Target, a PTS EIIB type-3 domain-containing protein from Bacilli: MKVLLACGGGMSSSILAENLVAEAKKNGDEDFYMEATGTEAVGLKMQQEDWDALLLAPQVSFRKAHLQKEADAKGIPLIPIEGVLYTPMGIPDLYRLVKESVGK

Starting nanobody, numbered sequentially along its chain: EVQLVESGGGLVQPGGSLRLSCAASGFTSSDSITGWFRQAPGQEREFVAWIFDDDDFSYYSDSAKGRFTISRDNAKNTVYLQMNSLKPEDTGVYFCAKWYLASGSGRAYESWGQGTQVTVSS

Modelled complex:
């Protein structure tokens, strides 16, 4: 499963990514791949590579309407991350949400 | 390893204000996220607010939004929770927590304070 995180940058996206990859490994998802990018670069990343989902960091939630169009054009879910899930305590629930949203 | 000490709790009347402090000690070379959580007796610990160390973005629970303000003073390694218009429902032990990346490992760590009591009662 390959997921793209739209974020504003900074170390918080690295904290989330490290925790989510570790959670996937605990669930036997050894091929889980995650990459963070600025919201302005999402369109290019989506054109260059295939993704299973687009995750939206809470600090850039104002971009949701625009990024939803990009996700819809590729037929993948856009998953806005609620602020409570953007923490290590929320990681198990976030992983479950991502897996369910990608399907099945 | 980062250690956190909360302070500023106390007894206050409904409608009153308190400012909680979360002082961090122990240096890391990573940026971090600091959050406030609270726990009423017999209840699960619930999210109140969090803030990034390296920008001004913050996020609040529905119950905190509009009444509470989280802020930071990086020179003092301290995060604050200004609580206004306090209600009896805000009563509980308030904990701060910090999530950070350890230098050289890429592994995320978390630290919790011991908590400070807030009681809102007439």
């Amino acid at each position: 499963m390959k997921v793209l995180l739209a974020c504003g940058g900074g170390m918080s996206s690295s904290i989330l990514a490290e925790n989510l990859v570790a959670e996937a490994k605990k669930n036997g998802d050894e091929d889980f791949y995650m990459e963070a990018t600025g919201t302005e670069a999402v369109g290019l990343k989506m054109q260059q590579e295939d993704w299973d989902a687009l995750l939206l960091a809470p600090q850039v939630s104002f971009r949701k309407a625009h990024l939803q169009k990009e996700a819809d054009a590729k037929g993948i879910p856009l998953i806005p991350i609620e602020g409570v899930l953007y923490t290590p305590m929320g990681i198990p629930d976030l992983y479950r949400l991502v897996k369910e949203s990608v399907g099945k | 390893e980062v250690q956190l000490v909360e302070s500023g709790g106390g007894l206050v009347q409904p409608g009153g204000s308190l400012r909680l402090s979360c002082a961090a000690s122990g240096f890391t070379s990573s940026d971090s996220i600091t959050g406030w959580f609270r726990q009423a007796p017999g209840q699960e610990r619930e999210f109140v607010a969090w803030i990034f160390d390296d920008d001004d973005f913050s996020y609040y629970s529905d119950s905190a939004k509009g009444r509470f303000t989280i802020s930071r003073d990086n020179a003092k390694n301290t995060v604050y929770l200004q609580m206004n218009s306090l209600k009896p429902e805000d009563t509980g032990v308030y904990f701060c927590a910090k999530w950070y990346l350890a230098s050289g490992s890429g592994r995320a760590y978390e630290s919790w304070g011991q908590g400070t009591q807030v009681t809102v009662s007439s």

All structures and outcomes below are computational predictions, and none has been checked by experiment.

## Design 1: position 55

Mutating aspartate 55 to glutamate, in the binder's CDR2 loop, was predicted to be neutral. Asp55 had only grazed target Gln59. The longer glutamate kept the negative charge and also came near target Gly10 and Ser12, but made no firm contact, while binder Ile33 lost its packing against target Ile15. The starting nanobody remained the reference, the best design so far and the basis for the next.

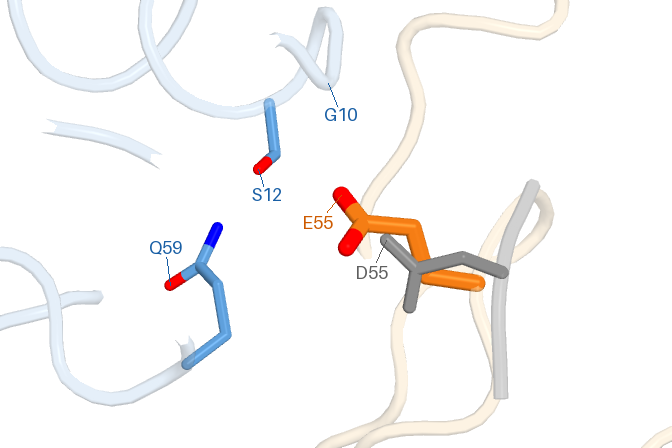
Aspartate 55 to glutamate, with the old side chain in gray, the new one in orange, and target Gly10, Ser12 and Gln59 in blue. Each close-up shows one of several predicted models, with close polar atoms joined by dashes; the text follows the consensus of the predictions, so the two can differ.

## Design 2: position 59

Changing tyrosine 59 to glutamine in CDR2 was predicted to boost binding. The tyrosine had simply rested against target Gly83, whereas the glutamine hydrogen-bonded to that residue's backbone and packed against target Pro58. Binder Phe47 also gained contact with target Gly83, and binder Trp99 with target Thr87. Glycine leaves its backbone accessible, which probably suited a flexible amide better than a bulky ring. This design became the reference.

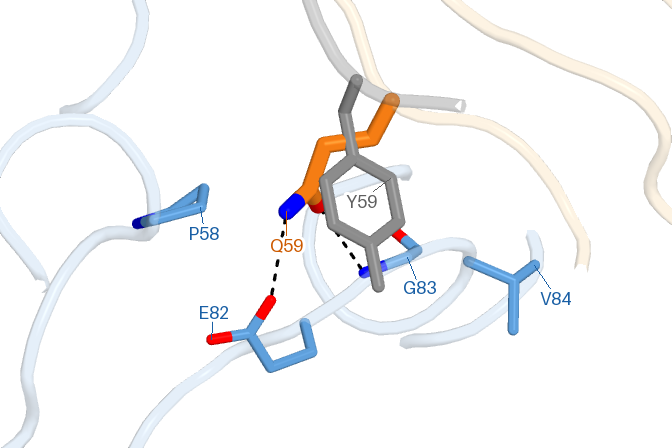
Tyrosine 59 to glutamine, beside target Pro58, Glu82, Gly83 and Val84.

## Design 3: positions 50, 52, 57 and 106

This design combined tryptophan 50 to serine, phenylalanine 52 to glutamine and phenylalanine 57 to tyrosine in CDR2 with glycine 106 to lysine in CDR3. It scored far below the reference and could not be placed reliably on the target.

The original aromatic residues had together covered target Ser12, Pro58, Gln59, Tyr86 and Thr87, and binder Trp50 had hydrogen-bonded to the backbone of target Gly83. Binder Gly106 had only skimmed target Glu18. Loss of aromatic surface was a likely cause, though no single mutation could be blamed.

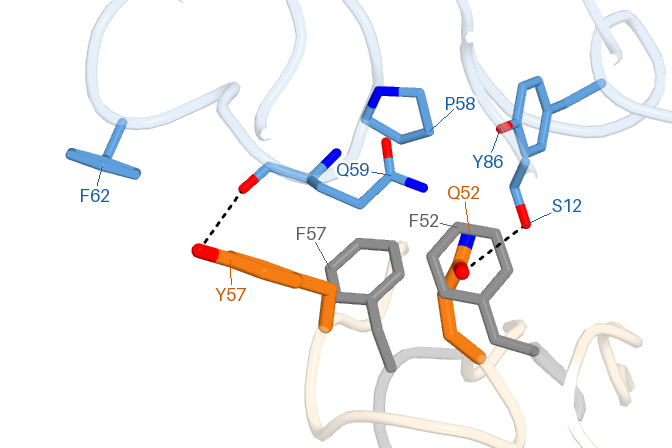
Phenylalanine 57 to tyrosine and phenylalanine 52 to glutamine, with target Ser12, Pro58, Gln59, Phe62 and Tyr86.

## Design 4: position 59

Predicted affinity was much lower after mutation of the binder's glutamine 59 to asparagine. No dependable bound structure emerged, so the new contacts were unknown. Asparagine carries the same amide on a side chain one carbon shorter, and it may have been unable to reach the backbone of target Gly83 while lying against target Pro58. Glutamine was retained.

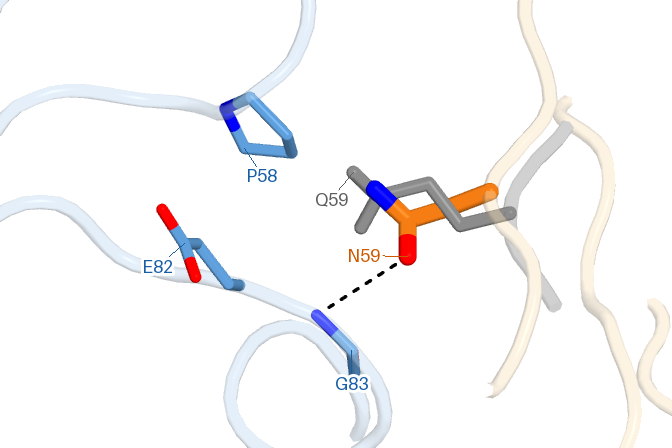
Glutamine 59 to asparagine, near target Pro58, Glu82 and Gly83.

## Design 5: positions 55, 58, 59 and 110

With aspartate 55 to proline, serine 58 to threonine and glutamine 59 to tyrosine in CDR2, plus glutamate 110 to valine in CDR3, the nanobody was expected to be a weaker binder. Its Tyr59 lay against target Gly83 and Val84 without the backbone hydrogen bond. Binder Val110 packed against target Pro88, which the glutamate had hardly reached, and positions 55 and 58 had no lasting contact before or after.

The binder also shifted on the target, and its Ile33, Phe47 and Trp50 lost contact with target Ser12, Gly83 and Thr87, respectively. These losses may have outweighed the new packing, and the reference stood.

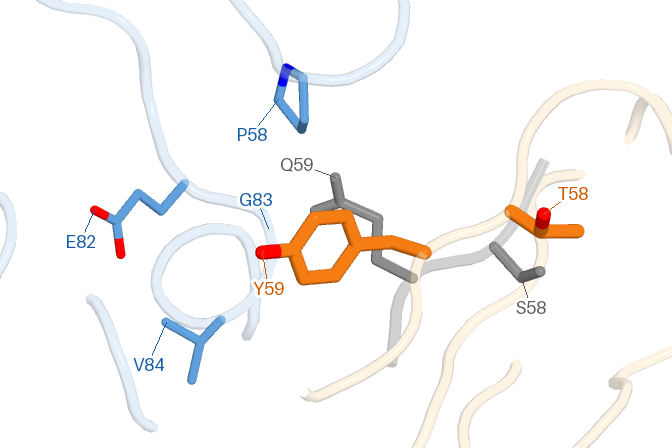
Glutamine 59 to tyrosine and serine 58 to threonine, with target Pro58, Glu82, Gly83 and Val84.

## Design 6: position 55

Aspartate 55 to glutamate, now made in a binder carrying Gln59, was predicted to be beneficial. The aspartate had no stable contact in this reference, and the glutamate merely brushed the target's own Gln59, too little to explain the gain. Since the mutation had been neutral in design 1, its effect appeared to depend on the surrounding sequence. Glu55 was carried forward in the new reference.

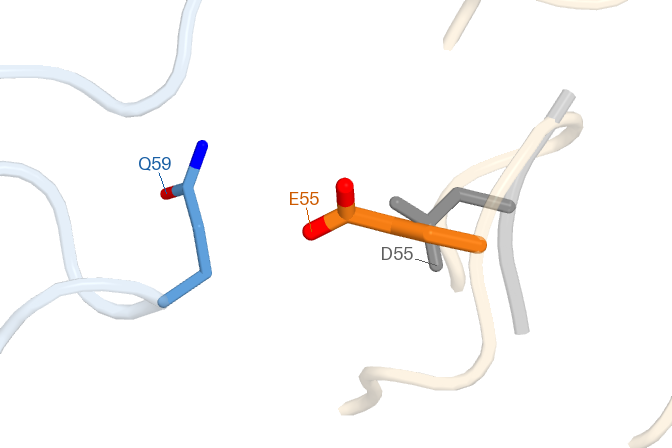
Aspartate 55 to glutamate, next to target Gln59.

## Design 7: positions 33, 53, 59 and 108

Isoleucine 33 to alanine in CDR1, aspartate 53 to tryptophan and glutamine 59 to tyrosine in CDR2, and alanine 108 to tyrosine in CDR3 were together predicted to diminish binding.

In the current reference, binder Gln59 hydrogen-bonded to target Glu82 as well as the Gly83 backbone, and tyrosine did neither. The small Ala33 gave up the isoleucine's packing against target Ser12 and Tyr86. Binder Tyr108 lay against target Ile15 and Glu18 but lacked the alanine's backbone hydrogen bond to Glu18, while position 53 stayed out of contact. Any of these losses could have contributed, and none of the mutations was kept.

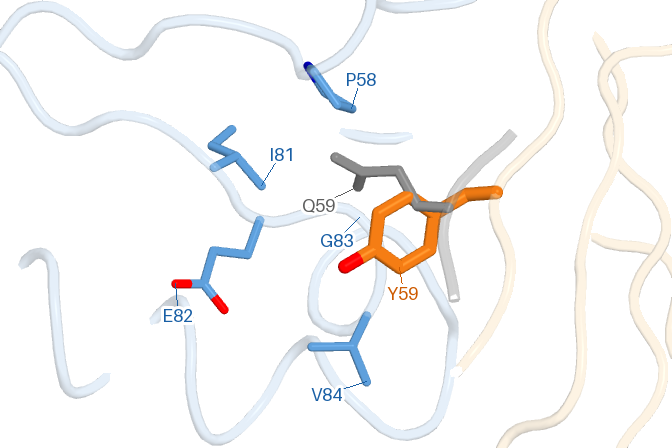
Glutamine 59 to tyrosine, with target Pro58 and Ile81 through Val84.

## Design 8: positions 58, 59, 101 and 108

Serine 58 to threonine and glutamine 59 to tyrosine in CDR2 were joined by leucine 101 to valine and alanine 108 to leucine in CDR3. The set was predicted to be strongly deleterious, and its binding geometry was uncertain.

In the reference, binder Leu101 had covered target Met11 and Ile15, and binder Ala108 had met target Ile15 and Glu18. Disturbing this helical patch along with the hydrogen bonds of binder Gln59 may have weakened separate parts of the interface at once.

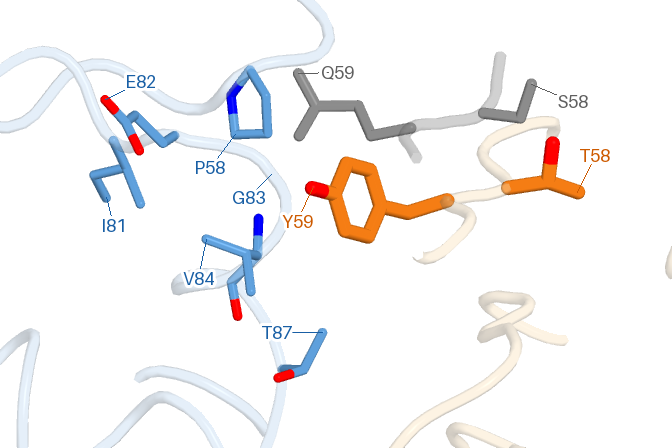
Glutamine 59 to tyrosine and serine 58 to threonine, near target Pro58, Glu82, Gly83, Val84 and Thr87.

## Design 9: positions 100, 104, 109 and 110

In CDR3, tyrosine 100 to tryptophan, glycine 104 to serine, tyrosine 109 to glutamate and glutamate 110 to valine together gave a higher predicted affinity. Binder Val110 packed against target Pro88, where the glutamate had made only glancing contact. Position 100 still just grazed target Ile15, and positions 104 and 109 had no persistent partner.

Elsewhere, binder Ile33 gained target Ile15 and framework residues Phe37 and Phe47 gained target Thr87, although binder Ala108 lost its packing against target Ile15 and its backbone hydrogen bond to target Glu18. A nonpolar valine plausibly suited the proline ring better than a carboxylate, but it was never tested alone. All four mutations entered the reference.

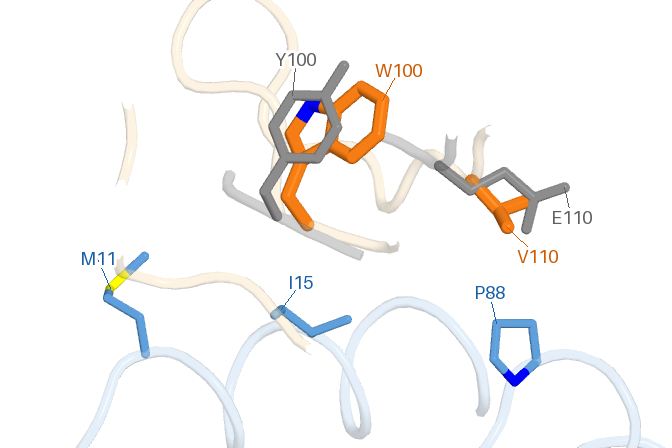
Glutamate 110 to valine and tyrosine 100 to tryptophan, with target Met11, Ile15 and Pro88.

## Design 10: position 108

The CDR3 mutation alanine 108 to histidine scored below the reference. Alanine had sat against target Glu18, while histidine instead packed against and hydrogen-bonded to target Asn19. Binder Trp99 also lost contact with target Ile15. The new hydrogen bond apparently did not make up for the lost packing, and alanine stayed.

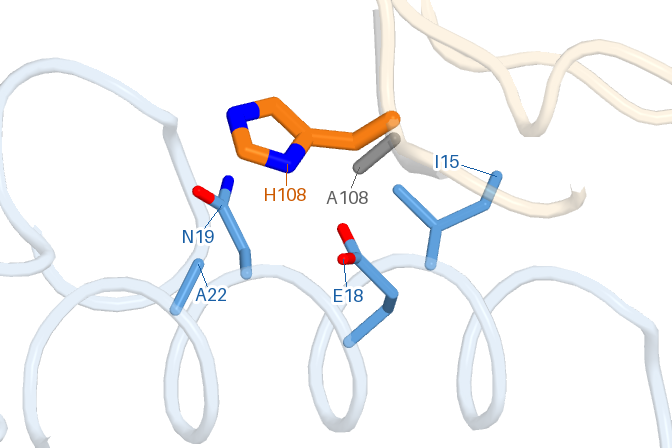
Alanine 108 to histidine, beside target Ile15, Glu18, Asn19 and Ala22.

## Design 11: positions 32, 59, 100 and 109

A design carrying serine 32 to glycine in CDR1, glutamine 59 to tyrosine in CDR2, and tryptophan 100 to tyrosine and glutamate 109 to threonine in CDR3 was expected to be a much weaker binder.

Of these sites, only position 59 changed its contacts, losing the hydrogen bonds to target Glu82 and Gly83. Binder Trp99 gained target Leu16 and Asn19, but binder Ile33, Phe47 and Leu101 lost target Ile15, Gly83 and Glu18, respectively. Tyr59 was a plausible cause, although this design did not isolate it.

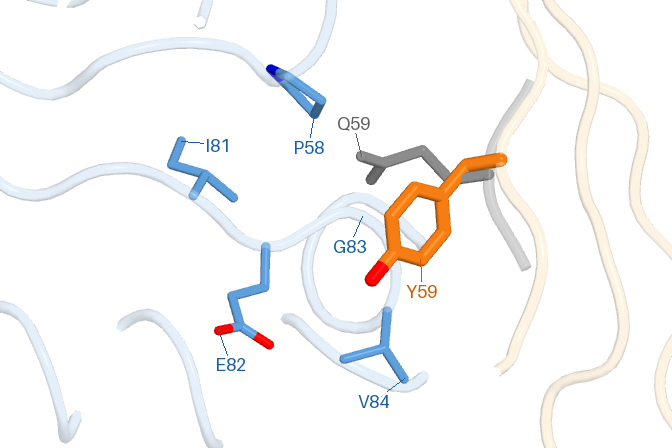
Glutamine 59 to tyrosine, shown with target Pro58, Ile81, Glu82, Gly83 and Val84.

## Design 12: position 59

Mutation of the binder's glutamine 59 to leucine was predicted to diminish binding sharply. Leucine, similar in size, preserved the packing against target Pro58 and Gly83, but its side chain could not hydrogen-bond to target Glu82 or the Gly83 backbone. Binder Arg45 also lost target Met89, and binder Trp50 lost target Thr87. Filling the space seemed insufficient without the polar tip.

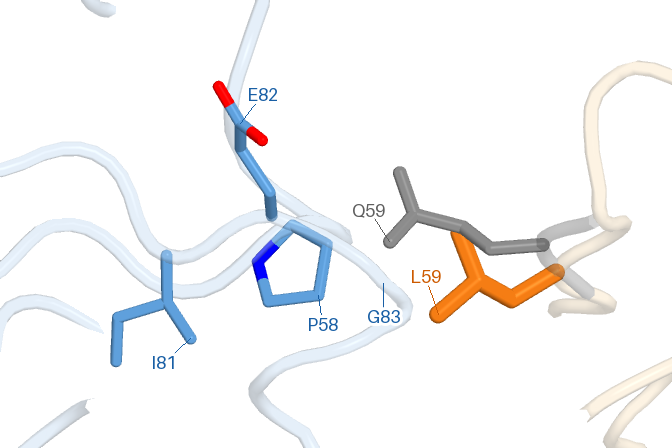
Glutamine 59 to leucine, with target Pro58, Ile81, Glu82 and Gly83.

## Design 13: position 59

On its own, glutamine 59 to tyrosine left the binder's predicted affinity far lower. The ring retained only packing against target Gly83, giving up target Pro58 and the hydrogen bonds. Binder Phe47, Trp50 and Trp99 also lost contact with target Gly83, Thr87 and Ile15, respectively. This mirrored design 2 and suggested that tyrosine had contributed to the declines in designs 5, 7, 8 and 11, leaving the accompanying mutations hard to judge.

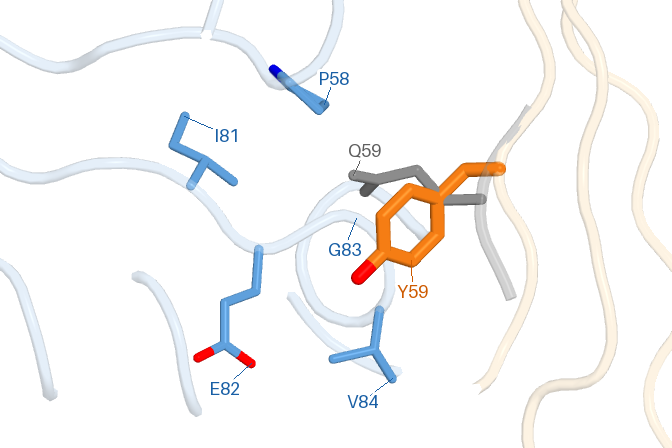
Glutamine 59 to tyrosine, alongside target Pro58 and Ile81 through Val84.

## Design 14: position 107

Arginine 107 to serine in CDR3 scored about level with the reference. Neither side chain engaged the target consistently, which probably explained why removing a long, positively charged group mattered so little. The reference kept Arg107.

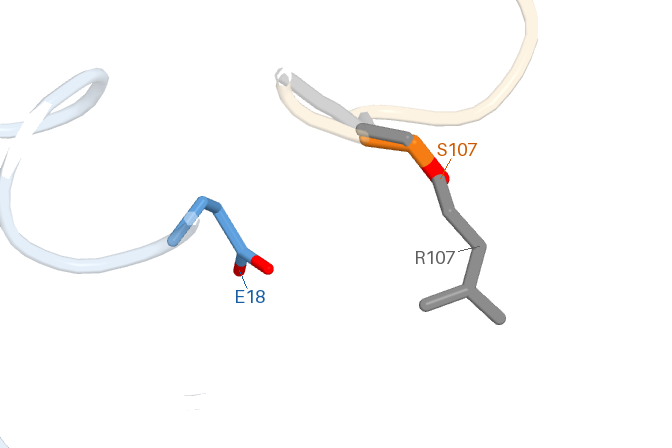
Arginine 107 to serine, shown with target Glu18.

## Design 15: position 57

Changing phenylalanine 57 to histidine in CDR2 was predicted to be highly deleterious. The phenyl ring had rested against the target loop at Pro58 and Gln59, and the mutant yielded no trustworthy complex. Histidine is also aromatic but is smaller and more polar, so this site appeared to need hydrophobic surface. Phenylalanine was retained.

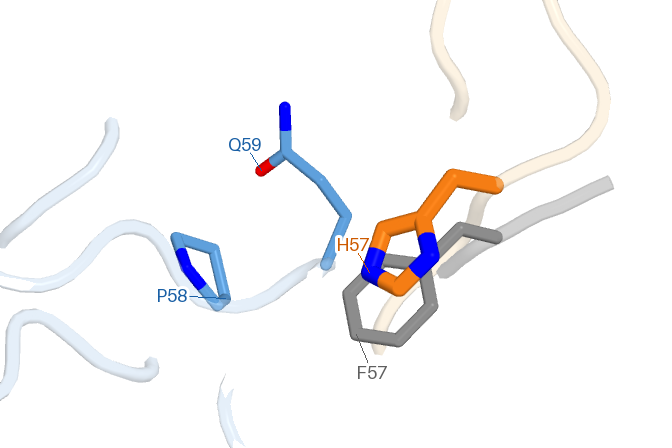
Phenylalanine 57 to histidine, beside target Pro58 and Gln59.

## Design 16: position 52

With phenylalanine 52 to tryptophan in CDR2, the nanobody was expected to be a far weaker binder. Tryptophan kept the contacts with target Ser12 and Gln59 but lost target Tyr86, and binder Gln59 no longer hydrogen-bonded to target Glu82. The larger ring may have fitted poorly into the phenylalanine's space and disturbed other contacts.

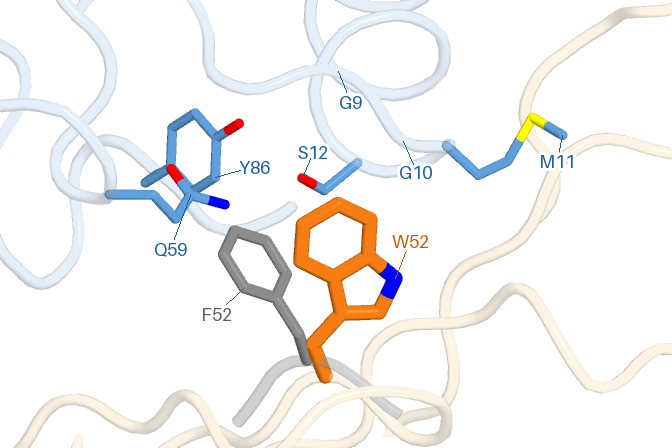
Phenylalanine 52 to tryptophan, with target Gly9 through Ser12, Gln59 and Tyr86.

## Design 17: positions 33, 100, 108 and 109

Isoleucine 33 to alanine in CDR1, combined with tryptophan 100 to tyrosine, alanine 108 to tyrosine and glutamate 109 to tyrosine in CDR3, scored far below the reference.

Binder Ile33 had packed against target Ser12, Ile15 and Tyr86, whereas alanine scarcely reached Ile15. Binder Tyr108 traded the alanine's contact with target Glu18 for packing against target Ile15 and Asn19 and a hydrogen bond to the latter. Positions 100 and 109 remained peripheral, and binder Gln59 lost its bond to target Glu82. As in design 7, shrinking residue 33 while enlarging residue 108 may have spoiled the fit, but the effects were not separated.

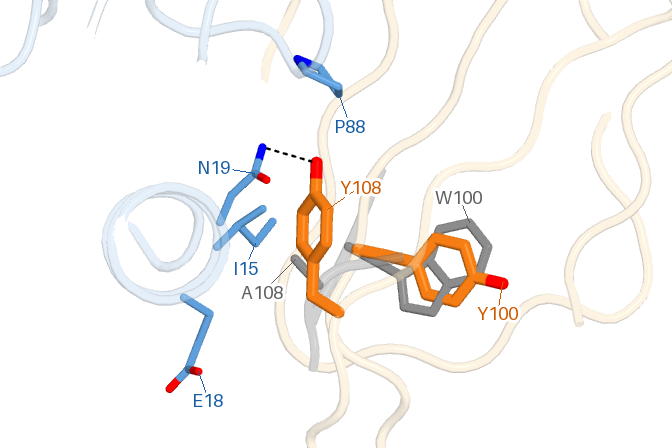
Alanine 108 to tyrosine and tryptophan 100 to tyrosine, with target Ile15, Glu18, Asn19 and Pro88.

## Final design

Design 9 was the best overall, with a predicted affinity far higher than that of the starting nanobody. It differed from the start by carrying Glu55, Gln59, Trp100, Ser104, Glu109 and Val110.

Final sequence: EVQLVESGGGLVQPGGSLRLSCAASGFTSSDSITGWFRQAPGQEREFVAWIFDDEDFSQYSDSAKGRFTISRDNAKNTVYLQMNSLKPEDTGVYFCAKWWLASSSGRAEVSWGQGTQVTVSS

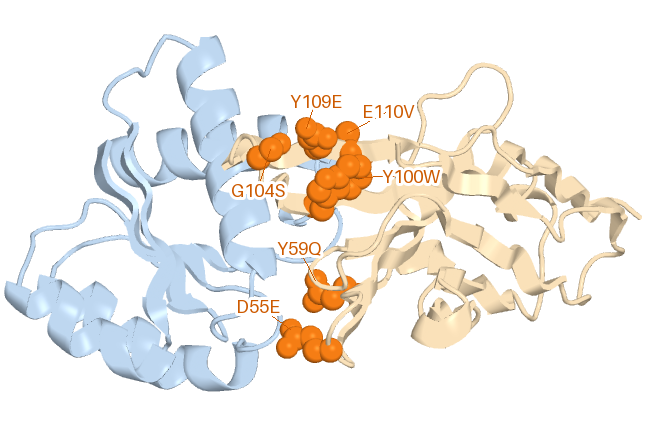
The final complex, with the target in pale blue, the binder in pale orange, and side chains that differ from the start as orange spheres.

## What the predictions favored

The clearest preference was for glutamine at binder position 59, apparently because it had both the reach and the polarity to hydrogen-bond to target Glu82 and the Gly83 backbone. Around it, the predictions favored keeping binder Trp50, Phe52 and Phe57 as an aromatic surface over target Ser12, Pro58, Gln59, Tyr86 and Thr87.

The best model also set binder Ile33 against target Ser12, Ile15 and Tyr86, binder Leu101 and a small Ala108 against target Glu18, and the nonpolar binder residues Trp99 and Val110 against target Pro88. Framework residues Phe37, Arg45 and Phe47 together covered target Gly83, Val84, Thr87 and Met89. Of these binder positions, only 108 was mutated alone. Glutamate at binder position 55 was favored once Gln59 was present, for no evident structural reason.

The predictions argued against asparagine, leucine or tyrosine at binder position 59, the bulkier tryptophan at 52, the more polar histidine at 57, and histidine in place of the compact alanine at 108.